Nanobody substitutions against a PemK/MazF family toxin

A binder at this site had to cover a mixed surface, where aliphatic side chains from strands and loops lay beside an alanine-rich helix and several acidic residues. The chemical problem was to bury nonpolar surface without leaving charged groups short of water or a partner. The target was a type II toxin-antitoxin system PemK/MazF family toxin from Betaproteobacteria, and the binder was a nanobody (VHH).

Target sequence: MSRTWPTPAVGDIVWCRFPELPDLQPGPKPRPALVIGVETRSDGVNVPVAYGTSQRVDQLLAGEFSITRNFHAQAFLLAGLAEDTKFNLGEVVELPWQDRYFGVPPRPKHGQTPKLGTLHASVYQAAAAAHD

Starting nanobody: QVQLVESGGGLVQAGGSLRLSCTASGRISSSYGIAWFRQAPGKERDRVSAIQWNGDFTWYHDSVKGRFTISRDNAKNTVYLQMNSLKPEDTAVYYCAAGHFLLLGRLSKIKYWGQGTQVTVSS

Predicted structure:
């Protein structure tokens, strides 16, 4: 029986086995992902999530924004990040909200849930402004 | 499925005001937002303003800050764009758009478009 989690909110940062596209199997290395939406269906909850990476966070491409310790200290803390991270709003995948794709992070701060944290209001401008 | 219908466009003299309305048919997802875009002849379609459907966040392009105000009435499934102190450079077709709020800056991620309403500001 799959573990069920409390339904996330838009803007949550979650611990995700993000697929290595085009393969839709759970990825081998969990990473932060940004919850873009929450879609309730007859077969359960699905969430479109945006890919997060700690690689080249100072080299933002179209549709990317970053949260860094030094320039976004409140946002970094609220997001529950361990490393400077950028998110790619061009790489969004809809995943079932299930333990196959989401797991409890190594040092959980929000109980036994996939939640790392949430997007701070100060970063919403950067996320909303990220464009093609 | 959602359909968007704009209204309130027209001809107005510089310095005048117009209020655009965007009414959605059907249920709008809580993760969605509504944005206004505009396109002048020979120009790219630009985002003017956006509003979160279930939240307090709004966004304005710098060229319209202080002149335009976006608001919503969730009971009527309607978003408004109050346009004051209009200038000839505001002349464009204005489009209502809907999609996941965090993705409204990306044209390719817009889920629904309205048909557009013409705004013409004479000098």
């Amino acid at each position: 029986m799959s573990r069920t989690w409390p339904t996330p909110a838009v803007g949550d940062i979650v611990w995700c086995r993000f697929p290595e596209l085009p393969d839709l199997q759970p990825g081998p290395k969990p990473r932060p992902a940004l919850v873009i939406g929450v879609e309730t269906r007859s077969d359960g909850v699905n969430v479109p999530v945006a890919y997060g990476t700690s690689q080249r966070v100072d080299q933002l491409l179209a549709g990317e924004f970053s949260i860094t310790r030094n320039f976004h200290a409140q946002a970094f803390l609220l997001a529950g990040l361990a490393e400077d991270t950028k998110f790619n709003l061009g790489e969004v995948v809809e995943l079932p909200w299930q333990d196959r794709y989401f797991g409890v992070p190594p040092r959980p701060k929000h109980g036994q849930t996939p939640k790392l944290g949430t997007l701070h209001a100060s970063v919403y401008q950067a996320a909303a402004a990220a464009h093609d | 499925q959602v359909q968007l219908v704009e209204s309130g466009g027209g001809l107005v003299q510089a310095g005048g005001s117009l209020r655009l309305s965007c009414t959605a048919s059907g249920r709008i997802s809580s993760s969605y937002g509504i944005a206004w875009f505009r396109q002048a002849p020979g120009k790219e379609r630009d985002r003017v303003s956006a509003i979160q459907w279930n939240g307090d966040f709004t966004w304005y392009h710098d060229s319209v800050k202080g002149r335009f105000t976006i608001s919503r009435d969730n009971a009527k499934n309607t978003v408004y764009l109050q346009m004051n102190s209009l200038k000839p450079e505001d002349t464009a077709v204005y489009y209502c758009a809907a999609g996941h709020f965090l993705l409204l800056g990306r044209l390719s991620k817009i889920k629904y478009w309205g048909q557009g309403t013409q705004v013409t500001v004479s000098s």

Every structure and outcome described here was computed, and none was measured. Residues were numbered sequentially along each chain, not by an antibody scheme.

At the start, the nanobody's CDR3 laid His100, Leu102 and Leu103 against target Ile36, and its Arg106 paired with target Asp132. Phe57 in CDR2 rested on the target helix, and framework Arg47 hydrogen-bonded to the backbone of target Ala128. Each mutant was made from the best design so far, called the template.

1. The first mutant changed serine 31 to methionine in CDR1 and arginine 106 to glutamine in CDR3. The serine had grazed target Val10 and Ile36 through Val38, while the arginine had lain against target Leu89 and formed a salt bridge with Asp132. The mutant scored far below the starting design, which remained the template. No reliable binding pose emerged. Neutral glutamine could not have kept the salt bridge, but the bulkier methionine may also have contributed.

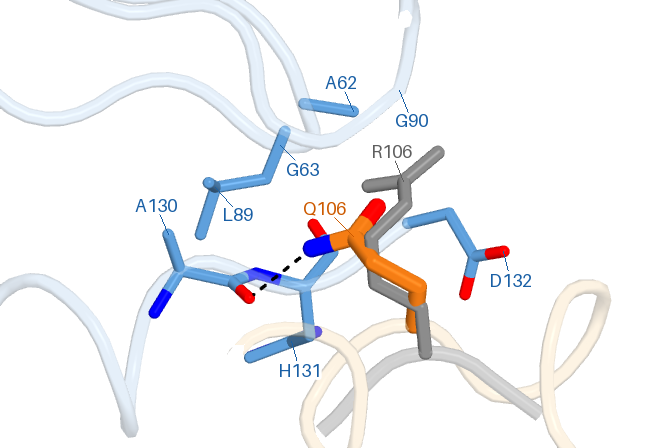
Arginine 106 to glutamine near target Leu89 and Asp132, with the old side chain gray, the new one orange and target residues blue. Throughout, dashed lines are the polar contacts of just the one model drawn; a bond that most other predictions lack is treated as absent in the text.

2. Three CDR3 substitutions came together: leucine 102 to phenylalanine, serine 108 to asparagine and lysine 109 to serine. Leu102 had touched target Ile36, Ser108 had lacked a steady partner, and Lys109 had brushed target Leu89 and Gly90. This mutant came out ahead in the prediction and became the template. Phe102 reached target Val10, Leu119, Tyr124 and Ala127, and nanobody Trp59 gained contact with target Ala128. Neither Asn108 nor Ser109 engaged the target, so better filling of a hydrophobic patch by the ring was the likeliest explanation, though it was not tested alone.

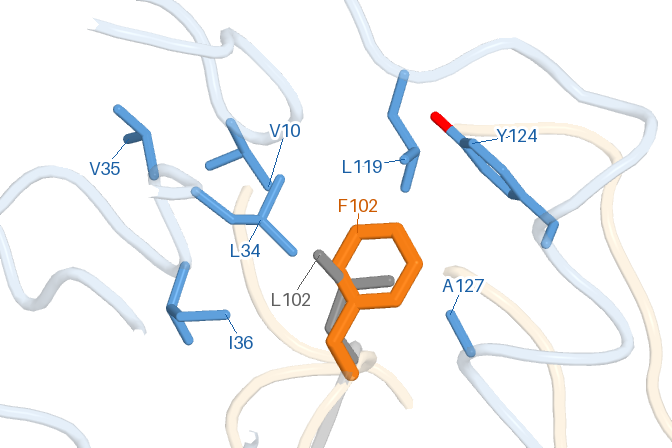
Leucine 102 to phenylalanine among target Val10, Ile36, Leu119, Tyr124 and Ala127.

3. Phenylalanine 102 to asparagine was paired with arginine 106 to glycine. The ring had occupied the hydrophobic patch, and the arginine had touched target Gly90 and paired with Asp132. The combination was predicted to be very harmful and was dropped. The nanobody could not be placed with confidence, plausibly because it had lost both nonpolar bulk and a charge partner.

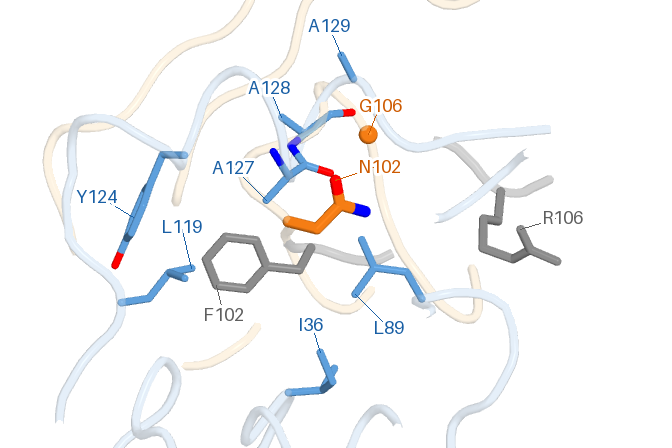
Phenylalanine 102 to asparagine and arginine 106 to glycine, laid onto the template's pose near target Ile36, Leu89 and Tyr124.

4. In CDR3, glycine 105 to asparagine accompanied leucine 107 to tyrosine. Both old residues had skimmed target Asp132, and the glycine also His131. The mutant was inferior by the score, and the template stood. Asn105 lay against target His131 and hydrogen-bonded to it, while Tyr107 found no lasting contact. These contacts did not explain the decline, although the loop may have depended on glycine's backbone freedom.

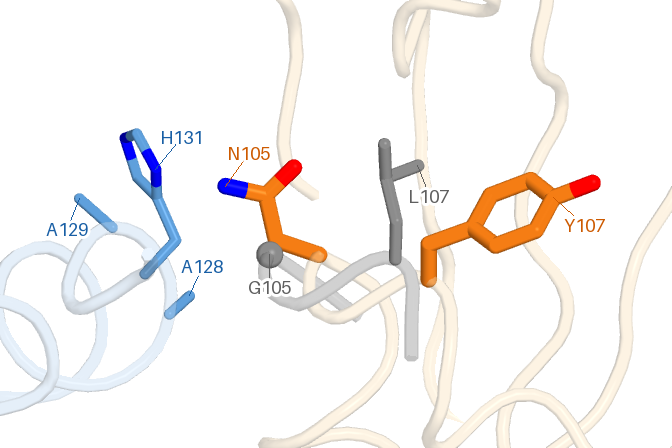
Glycine 105 to asparagine and leucine 107 to tyrosine, with target Ala128, Ala129 and His131.

5. This mutant changed tryptophan 59 to phenylalanine in CDR2 and glycine 105 to lysine. The tryptophan had rested on target Ala128, and the glycine had lightly touched target His131 and Asp132. It was predicted to bind more weakly and was not kept. Phe59 met target Gln125 and Ala128, and Lys105 touched target His131 and formed a salt bridge with Asp132. However, nanobody Leu103 lost target Leu89, suggesting that the new contacts did not repay disturbed hydrophobic packing.

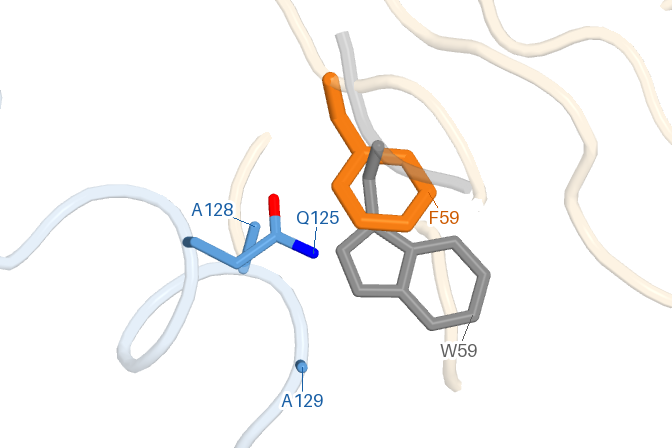
Tryptophan 59 to phenylalanine beside target Gln125, Ala128 and Ala129.

6. Leucine 103 to phenylalanine was combined with glycine 105 to asparagine. The leucine had nestled among target Ile36, Leu89 and Val92, with the glycine at the edge of target His131 and Asp132. The mutant came out far behind in the prediction and was set aside, with no convincing pose. Because Asn105 had allowed a pose in mutant 4, suspicion fell on a ring too large for the leucine's space.

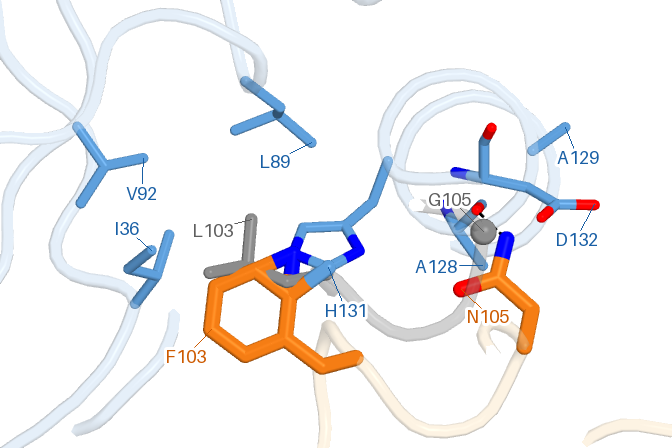
Leucine 103 to phenylalanine and glycine 105 to asparagine, with target Ile36, Leu89, Val92 and His131.

7. The next substitutions were phenylalanine 102 to isoleucine and glycine 105 to arginine. The ring had spanned the patch around target Leu119 and Tyr124, whereas the glycine had only grazed target His131 and Asp132. The pair scored far below the template, which was retained. No dependable complex was modelled. Branched isoleucine may have lacked the ring's reach, or arginine may have distorted the loop.

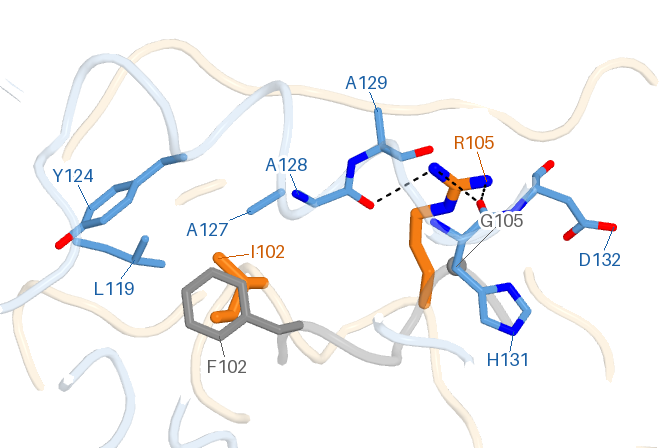
Phenylalanine 102 to isoleucine and glycine 105 to arginine, with target Leu119, Tyr124, His131 and Asp132.

8. This mutant carried phenylalanine 102 to leucine, leucine 103 to glycine and glycine 105 to arginine. Phe102 had covered the patch around target Leu119, Leu103 had met target Ile36, Leu89 and Val92, and Gly105 had brushed target His131 and Asp132. It scored below the template and was discarded. The nanobody adopted a different pose, with Leu102 on target Leu34, both Leu102 and Arg105 touching and hydrogen-bonding to target His131, and Gly103 scarcely reaching target Val10 and Ile36. Trimming both hydrophobic side chains probably undermined the original arrangement.

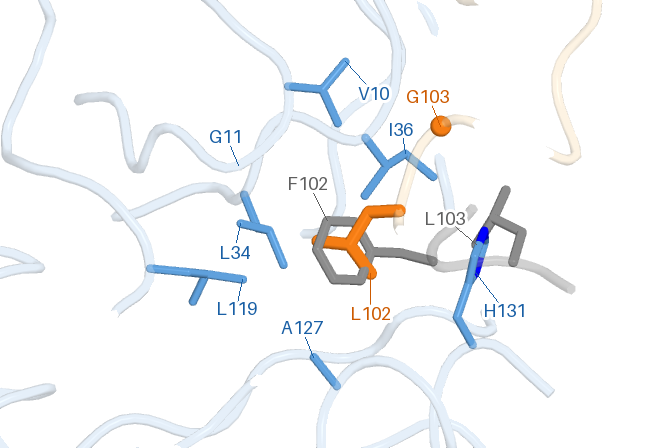
Phenylalanine 102 to leucine and leucine 103 to glycine, with target Val10, Leu34, Ile36 and His131.

9. Serine 31 to leucine came with phenylalanine 102 to arginine and leucine 107 to aspartate. The serine had sat against target Gly37, the ring in its hydrophobic patch, and the leucine marginally on target Asp132. Predicted binding was much weaker, leaving the template unchanged. With no trustworthy pose the cause stayed uncertain, but arginine on a nonpolar patch, aspartate near another acid and crowding at position 31 were all plausible.

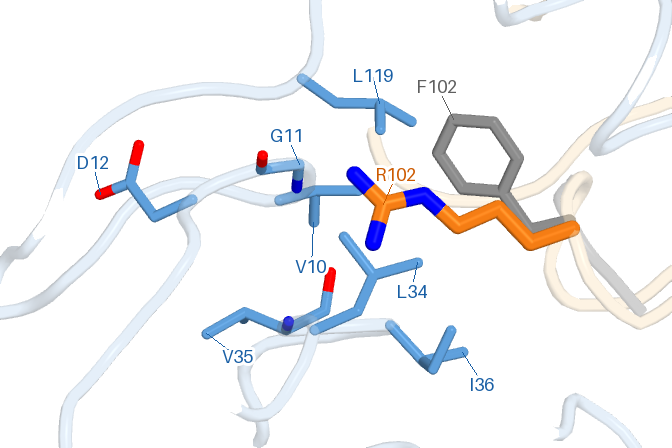
Phenylalanine 102 to arginine, laid onto the template's pose near target Val10, Leu34, Ile36 and Leu119.

10. A single CDR2 substitution changed phenylalanine 57 to asparagine. The ring had leaned on target Tyr124 and Gln125. The change was predicted to be harmless, scoring about level with the template, and was not carried forward. Asn57 still touched target Tyr124, and nanobody Thr58 gained a backbone hydrogen bond with target Gln125. Polar contact apparently could compensate for the ring on this part of the helix.

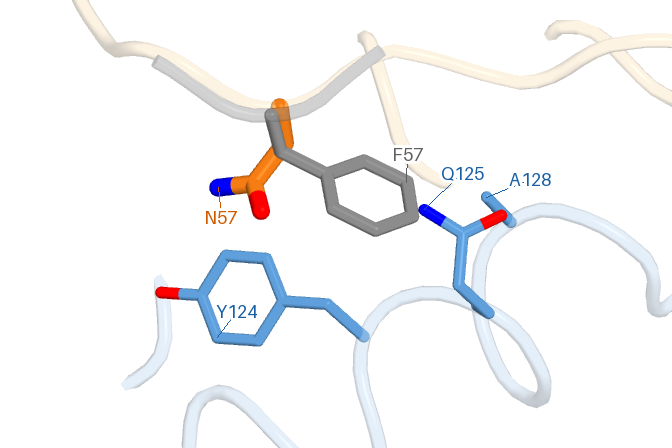
Phenylalanine 57 to asparagine beside target Tyr124, Gln125 and Ala128.

11. A single CDR3 substitution changed histidine 100 to tyrosine. The histidine had contacted target Ile36 and Pro48 and hydrogen-bonded to Glu39. The mutant was predicted to bind more tightly and became the template. Tyr100 kept those interactions and added packing against target Gly37 and Glu39. The larger ring probably covered more surface while its hydroxyl still offered a donor to the carboxylate.

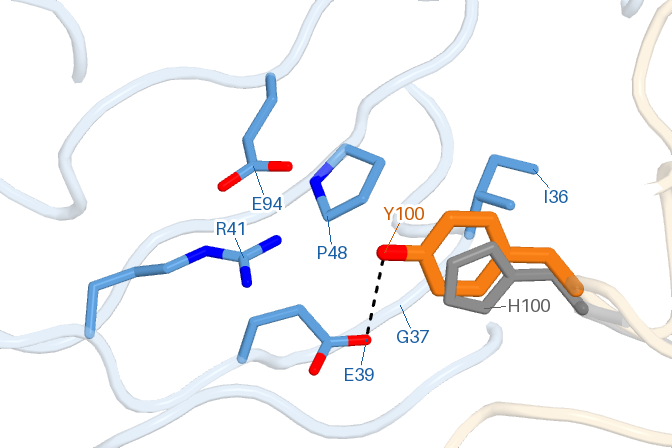
Histidine 100 to tyrosine beside target Ile36, Gly37, Glu39 and Pro48.

12. Serine 31 to phenylalanine was joined by leucine 103 to isoleucine. The serine had touched target Gly37 and hydrogen-bonded to the backbone of Val38, and the leucine had contacted target Ile36, Leu89 and Val92. By the score the mutant was far inferior, and it was dropped. Ile103 kept the leucine's partners. Phe31 met target Val10 and Val38 without the hydrogen bond, and nanobody Ser29 lost its bond to target Glu39. Disruption of CDR1's polar contacts seemed the likelier cause, though isoleucine's different shape could not be excluded.

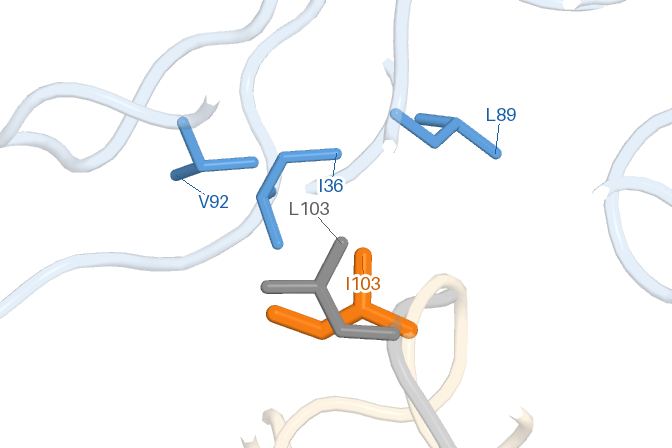
Leucine 103 to isoleucine among target Ile36, Leu89 and Val92.

13. This mutant combined asparagine 54 to serine in CDR2 with tyrosine 100 to asparagine and phenylalanine 102 to leucine. Asn54 had made no steady contact, Tyr100 had covered target Ile36, Gly37, Glu39 and Pro48, and Phe102 had filled the patch around target Leu119. It fell far behind the template in the prediction and was not adopted. No pose was well supported, probably because two substantial contact residues shrank at once.

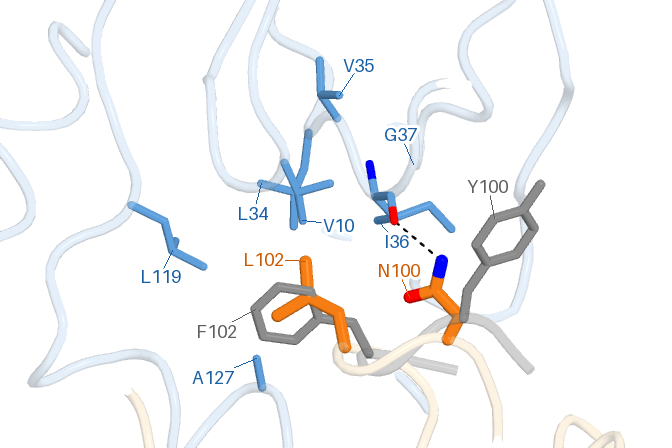
Phenylalanine 102 to leucine and tyrosine 100 to asparagine, with target Val10, Ile36, Gly37 and Leu119.

14. Each CDR received a substitution: serine 29 to asparagine, phenylalanine 57 to tyrosine and tyrosine 100 to lysine. Ser29 and Tyr100 had both hydrogen-bonded to target Glu39, with the tyrosine covering the surrounding surface, and Phe57 had touched target Tyr124. Together they were predicted to be very harmful, so the template stayed. Asn29 and Tyr57 preserved the old contacts, and nanobody Trp59 and Tyr60 picked up target Gln125. Lys100 kept target Ile36 and Pro48 and formed a salt bridge with Glu39, but its packing against Gly37 and Glu39 was gone, and nanobody Phe102 lost target Tyr124. The charge pair seemingly could not make up for poorer aromatic packing.

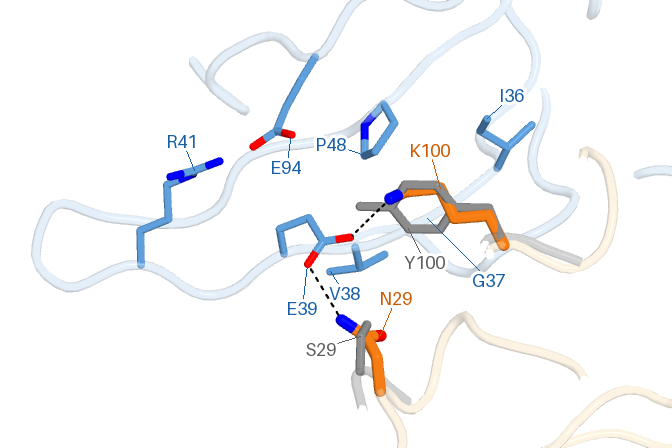
Tyrosine 100 to lysine and serine 29 to asparagine, with target Ile36, Gly37, Glu39 and Pro48.

15. Phenylalanine 57 to leucine was paired with phenylalanine 102 to asparagine. Both rings had touched target Tyr124, and Phe102 also target Val10, Leu119 and Ala127. The mutant scored far below the template and was set aside, without a credible pose. Since position 57 had tolerated losing its ring in mutant 10, the small polar amide at 102 was the more probable cause.

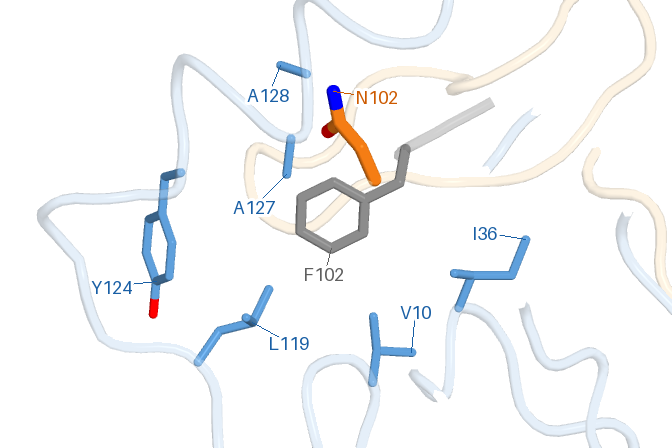
Phenylalanine 102 to asparagine among target Val10, Leu119, Tyr124 and Ala127.

16. Isoleucine 34 to methionine in CDR1 accompanied glutamine 52 to aspartate in CDR2. Neither old residue had been in steady contact with the target. The mutant was superior by the score and became the template. The new side chains made no steady contact either, but nanobody Trp53 now lay against target Val10. An indirect adjustment of the loops was possible, though the contacts did not reveal which substitution mattered.

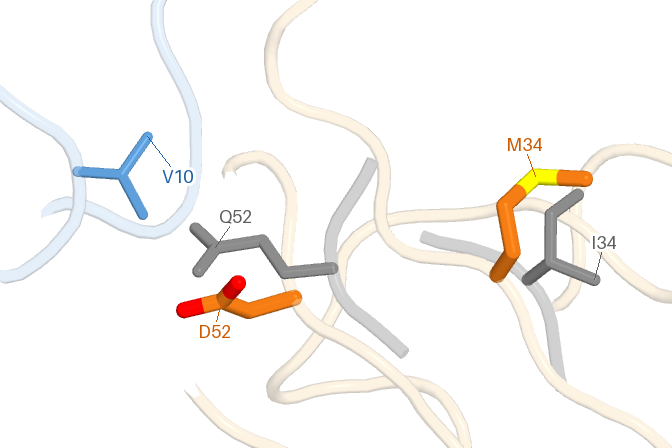
Glutamine 52 to aspartate and isoleucine 34 to methionine, with target Val10.

Mutant 16 was the best design overall, scoring far above the start with a confidently predicted interface. It carried Met34, Asp52, Tyr100, Phe102, Asn108 and Ser109.

Final nanobody: QVQLVESGGGLVQAGGSLRLSCTASGRISSSYGMAWFRQAPGKERDRVSAIDWNGDFTWYHDSVKGRFTISRDNAKNTVYLQMNSLKPEDTAVYYCAAGYFFLLGRLNSIKYWGQGTQVTVSS

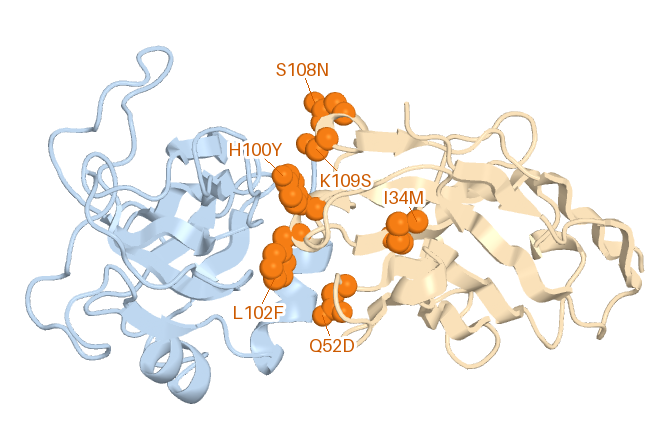
The final complex, with the target pale blue, the nanobody pale orange and side chains that differ from the start as orange spheres.

The predictions favored a hydrophobic CDR3 core gathered around target Ile36. In the final model, nanobody Tyr100 supplied a ring and a hydrogen bond to target Glu39, Phe102 reached target Leu119, Tyr124 and Ala127, and Leu103 fitted against target Leu89 and Val92. Small polar Ser29 and Ser31 in CDR1 bonded to target Glu39 and the Val38 backbone. Around this core, nanobody Trp53 met target Val10, nanobody Arg47 and Phe101 met target Ala128, and position 57 had accepted either phenylalanine or asparagine. Nanobody Arg106 seemed worth keeping, although it ended against target Leu89 without its earlier salt bridge.

The predictions disfavored mutants that removed the ring at nanobody position 100 or 102, enlarged Ser31, or replaced Leu103, Gly105 or Arg106, though each such change came with other substitutions. Added salt bridges and hydrogen bonds did not rescue those mutants, and the best-scoring designs kept the aromatic and aliphatic core intact.